Student: Which surface of this bacterial NIPSNAP domain-containing protein does the 64-residue minibinder cover?

Target: MGDLVLMSMYESFSKGATAFQSFSGDPEMAALMDERSASPAGEFRGPNLFRMAYGAPTSPPRPILVQRMYHMPRKNLAQALELAPELDKLTKNLDVSIGVGLPMLATDHEMMGVVYRFNSLDHWGTAVDSMSQDPEFAALVEKANNLGAIKSSRMLMHI

Starting binder: RLPLEINKESLSAEQIAEINATVGGPVKATPKEDPSGPVVELELDDDITLEQLKRIQEIAKQEN

Tutor: Its first strand pairs with the target strand around R154 to M157, while its second helix rests on target L121, D122, W124 and the terminal I159. Every structure and binding outcome here is computed rather than measured.

Student: In that helix, binder Q57 touches target L121 and M157. What does Q57M do?

Tutor: Predicted binding is reduced. Methionine adds target I64 and I159, but the binder shifts, its L53 leaving target L121 and its A60 leaving target I159. Those losses may outweigh the gain.

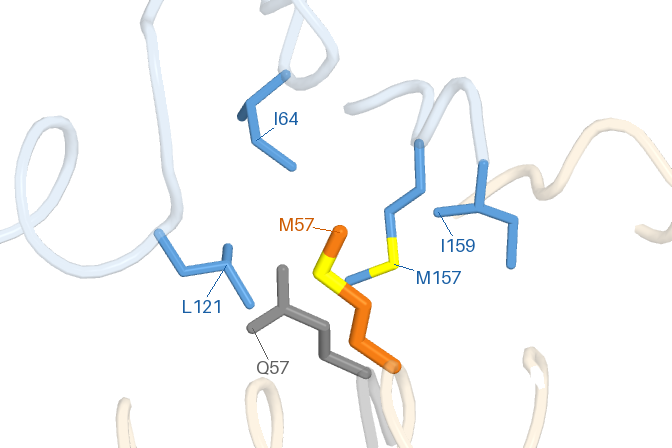
Q57M near target I64, L121, M157 and I159, with the old side chain gray, the new orange and target residues blue. Dashes in these pictures mark polar contacts in a single prediction; the discussion ignores those that don't recur across predictions.

Student: Binder S36 touches target E11, L53 meets target L121 and W124, and K61 meets target I159. What about S36H+L53I+K61Y?

Tutor: The combination is expected to hurt. No reliable placement emerges, and no single substitution can be blamed.

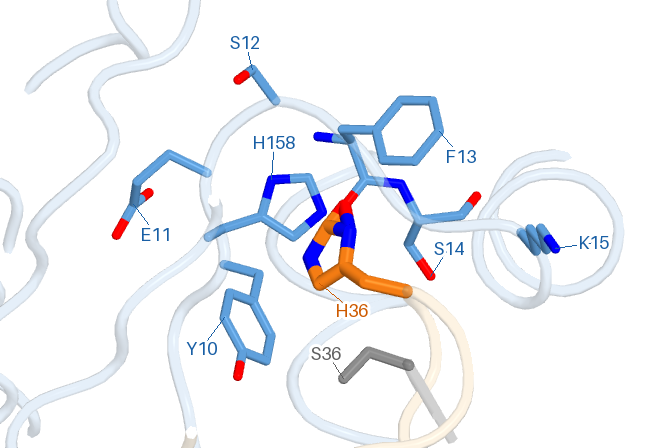
S36H beside target Y10 to K15 and H158.

Student: And S36G alone, at that loop contact with target E11?

Tutor: Predicted binding is improved, making this the running best. Glycine has no lasting contact, but binder P35 now meets target P47. A more flexible loop may let the binder settle differently.

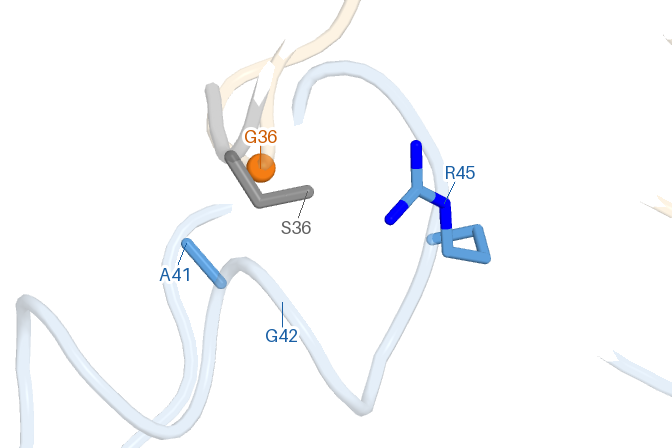
S36G near target A41, G42 and R45, with the old binder overlaid on the new pose.

Student: Binder P3 touches target R154 and pairs with the backbone of target M155; D34 and E41 currently lack steady partners. How does P3I+D34Y+E41R fare?

Tutor: It is predicted to boost binding, and all three carry forward. I3 keeps proline's contacts, Y34 touches target M9 and hydrogen-bonds to target R154, and R41 sits near that same positive residue. Tyrosine's contacts or isoleucine's preference for strands may outweigh the repulsion, but their effects cannot be separated.

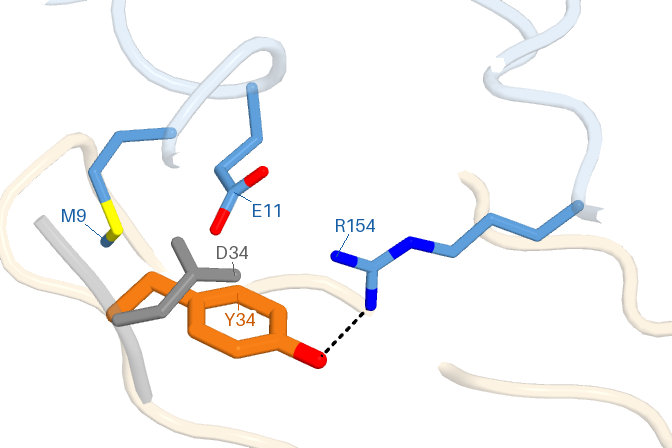
D34Y near target M9, E11 and R154, with the old binder overlaid on the new pose.

Student: Binder L50 lies against target L121 and W124. What happens with L50P?

Tutor: Predicted binding is reduced. Proline retains only W124, so the lost hydrophobic contact probably matters; it may also disturb the helix.

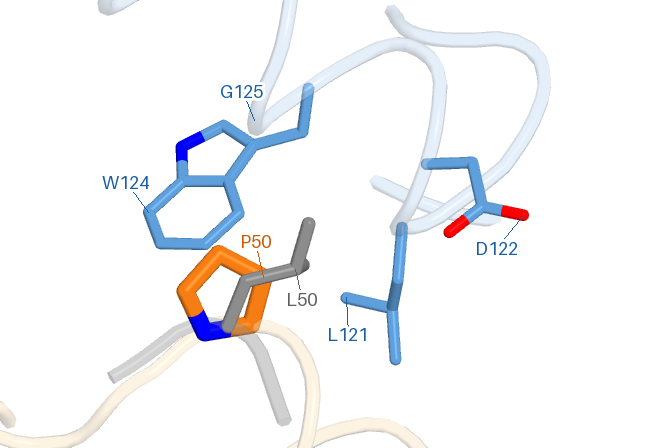
L50P beside target L121, D122, W124 and G125.

Student: Binder E5 forms a salt bridge with target R154 and backbone bonds with target M155 and M157. E33 and G37 make no stable contact. What about E5V+E33D+G37S?

Tutor: Predicted binding is unchanged, so the running best stays. V5 keeps the backbone bonds and trades the bridge for packing against target M7 and L156. S37 hydrogen-bonds to target E11, binder A60 reaches target I159, and D33 remains free. Gains and losses may cancel.

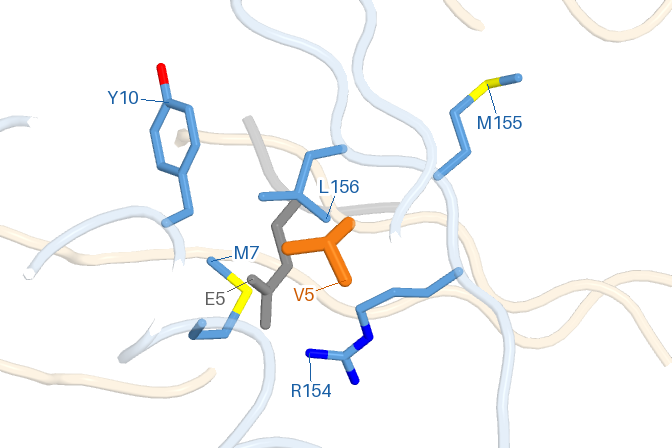
E5V among target M7, Y10, R154, M155 and L156.

Student: And I3F, where isoleucine leans on target R154?

Tutor: It is expected to make little difference. The backbone bond to target M155 survives, though the R154 contact goes, as does binder K54's packing against target D122. Backbone pairing may matter most here.

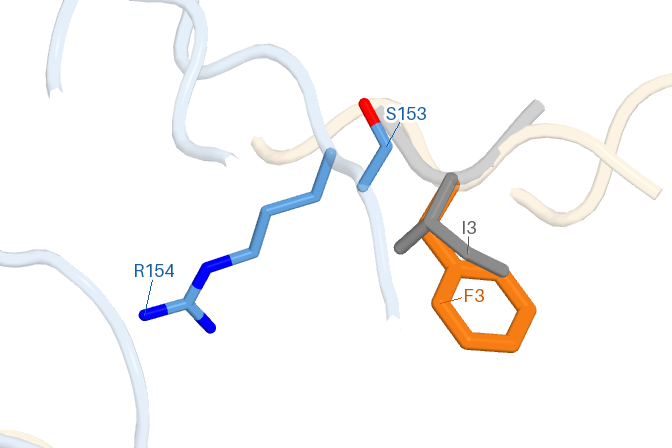
I3F near target S153 and R154, with the old binder overlaid on the new pose.

Student: Binder P38, in the third strand, has no regular target partner. Does P38D matter?

Tutor: Predicted binding stays level. Aspartate finds no partner either, which may explain why, although binder A60 gains target I159.

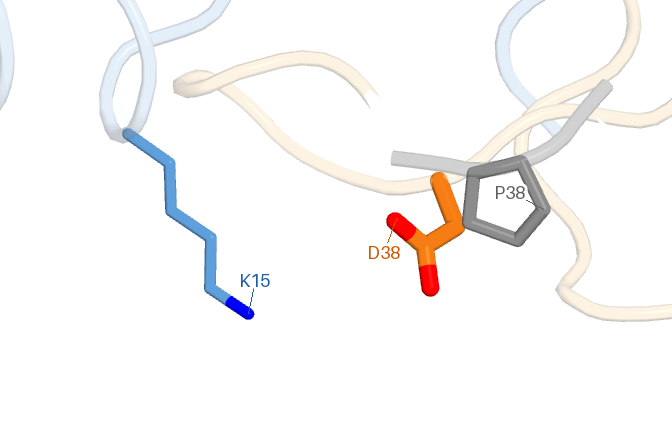
P38D near target K15.

Student: What about L53E, where the helix meets target L121 and W124?

Tutor: It is predicted to diminish binding sharply. The binder has no dependable pose, plausibly because burying a charge against this hydrophobic patch is costly.

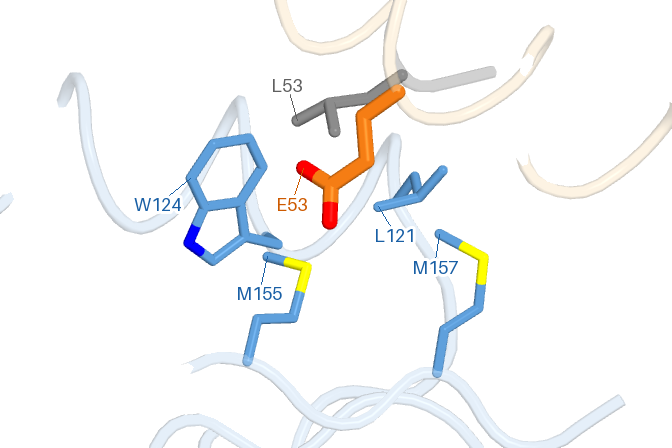
L53E overlaid on the earlier pose, near target L121, W124, M155 and M157.

Student: Binder L2, in the first strand, has no persistent contact. What does L2F do?

Tutor: It is expected to help, and joins the running best. F2 reaches target W124 and M155, while binder Y34 gains target L6. The larger ring probably fills space between the target's helix and strand.

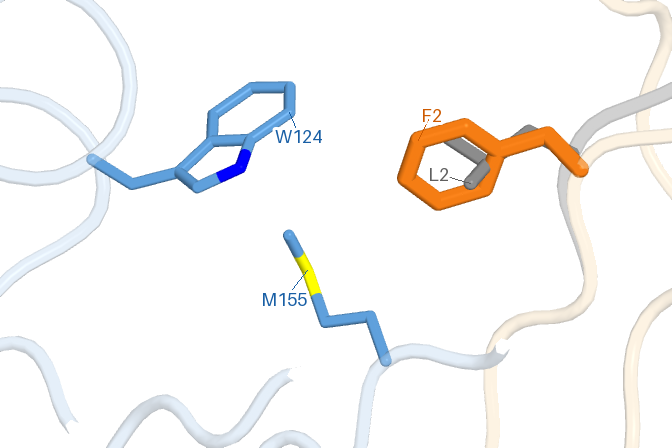
L2F beside target W124 and M155.

Student: And E63A, in the binder's tail, where glutamate holds nothing on the target?

Tutor: Predicted binding is unchanged. Alanine also stays clear, so this position seems peripheral.

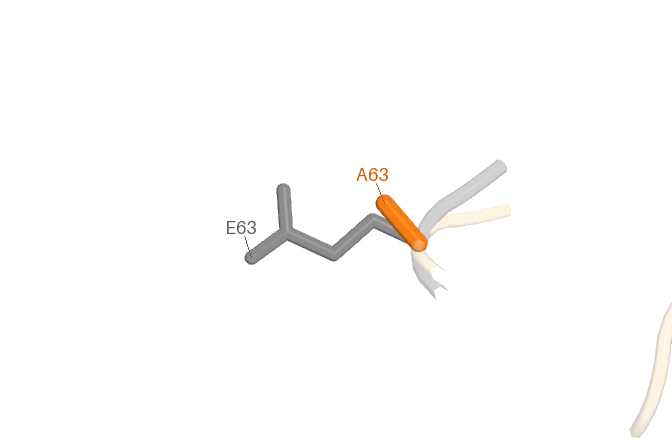
E63A with the old binder overlaid on the new pose and no target residue close enough to draw.

Student: Binder E33, in the second strand, also lacks a partner. What about E33Q?

Tutor: No real change in binding is predicted. Glutamine stays unengaged, and binder Y34 loses target L6, apparently at little cost.

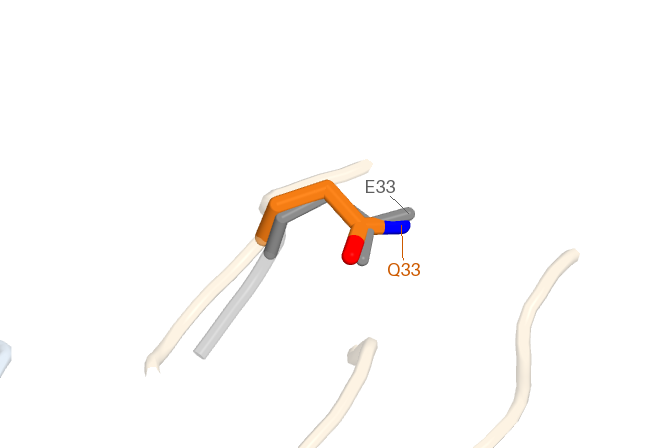
E33Q, with no target residue close enough to draw.

Student: Binder E5 bridges to target R154, I6 touches target M157 and I159, and V39 grazes target L156. How does E5V+I6L+V39R fare?

Tutor: Predicted binding is reduced. V5 swaps the bridge for target L156, binder L6 keeps isoleucine's partners, and R39 forms a salt bridge with target E28. The binder's loop moves, with Y34 leaving target L6 for target E35. Since E5V also appears in a neutral design, the lost bridge alone is an uncertain explanation.

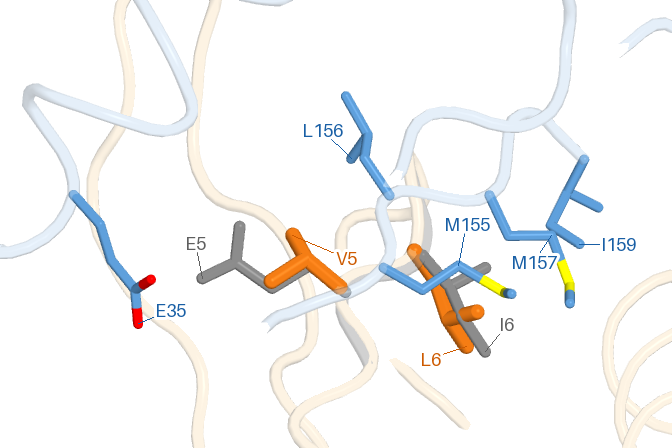
E5V+I6L near target E35, M155, L156, M157 and I159, with the old binder overlaid on the new pose.

Student: Binder N7 hydrogen-bonds to target H158 and to the target backbone at M157 and I159. What does N7T do?

Tutor: Predicted binding holds steady. Threonine keeps the bonds to the backbone and rests against target L156 and H158, perhaps offsetting the lost H158 hydrogen bond.

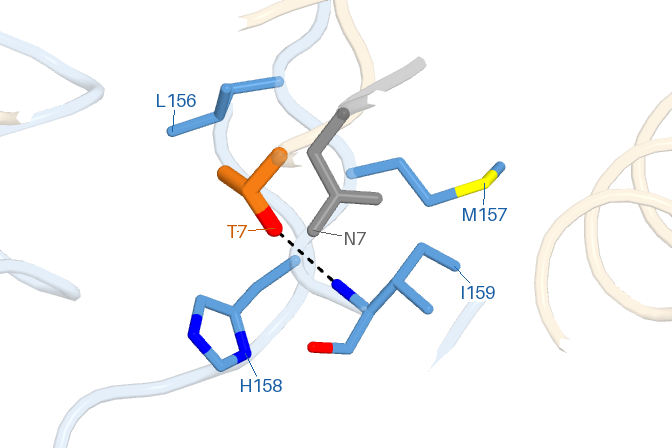
N7T beside target L156 to I159.

Student: What about N7Q+L50N+L53I, changing that asparagine and both leucines that face target L121 and W124?

Tutor: This design is expected to hurt binding. Q7 loses the hydrogen bonds to target H158 and I159, N50 loses target L121, and I53 keeps both partners. Binder F2 also leaves target W124, and I6 leaves target M157. The L121 loss echoes L50P, but any of the three could contribute.

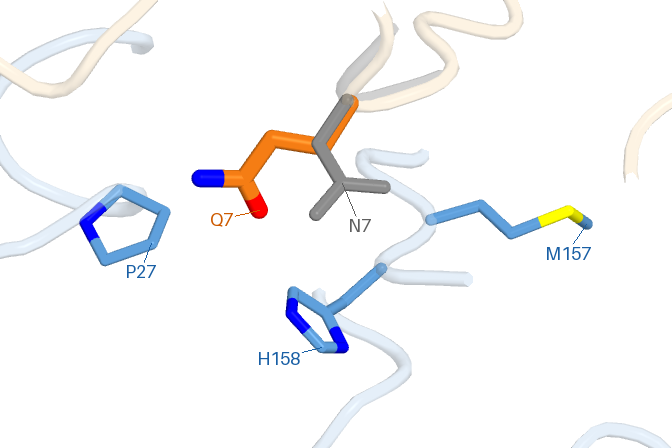
N7Q near target P27, M157 and H158, with the old binder overlaid on the new pose.

Student: Binder K61 rests on target I159. What follows from K61E?

Tutor: Predicted binding is unchanged. Glutamate still touches I159, suggesting that charge matters little there.

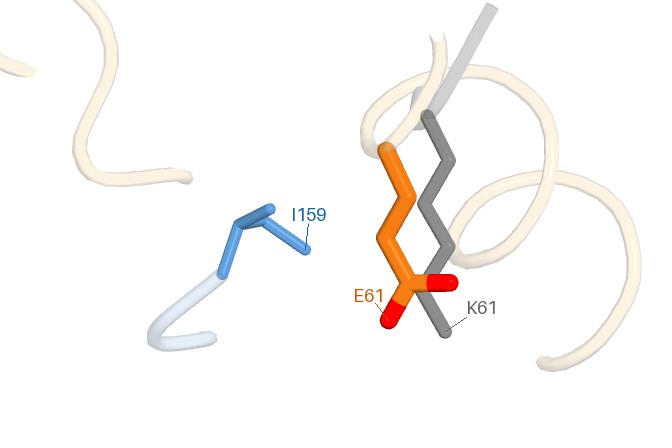
K61E beside target I159.

Student: Which design is best overall?

Tutor: The one carrying L2F+P3I+D34Y+S36G+E41R. Its predicted binding is greatly improved over the start, and its interface is modelled with confidence.

Final binder: RFILEINKESLSAEQIAEINATVGGPVKATPKEYPGGPVVRLELDDDITLEQLKRIQEIAKQEN

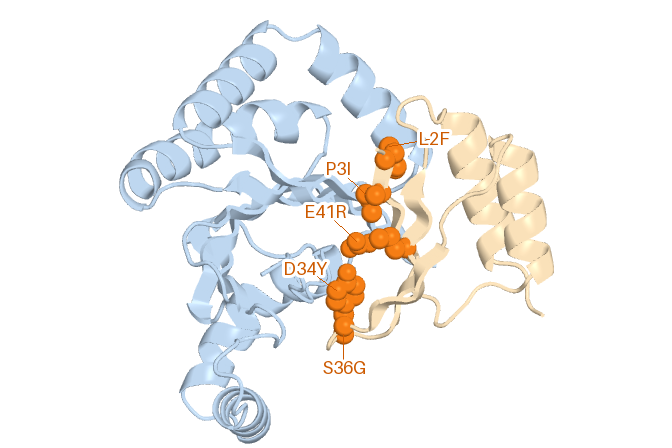
The final complex, with the target pale blue, the binder pale orange and side chains that differ from the start as orange spheres.

Student: So what does this target want from a binder?

Tutor: The predictions favor a strand that pairs with target M155 and M157 through binder positions 3, 5 and 7. Around that pairing, they favor an aromatic at 2 against target W124 and M155, hydrophobic residues at 4 and 6, and a short polar residue, asparagine or threonine, at 7. Glycine suits loop position 36, while I3, Y34 and R41 are supported only as a group.

On the binder's helix, they favor leucines at 50 and 53 against target L121 and W124, and glutamine over methionine at 57. Binder K54 supplies a salt bridge to target D122, though its worth is untested. Positions 33, 38, 61 and 63 tolerate the substitutions tried. The predictions argue against proline at 50 and, most strongly, a negative charge at 53.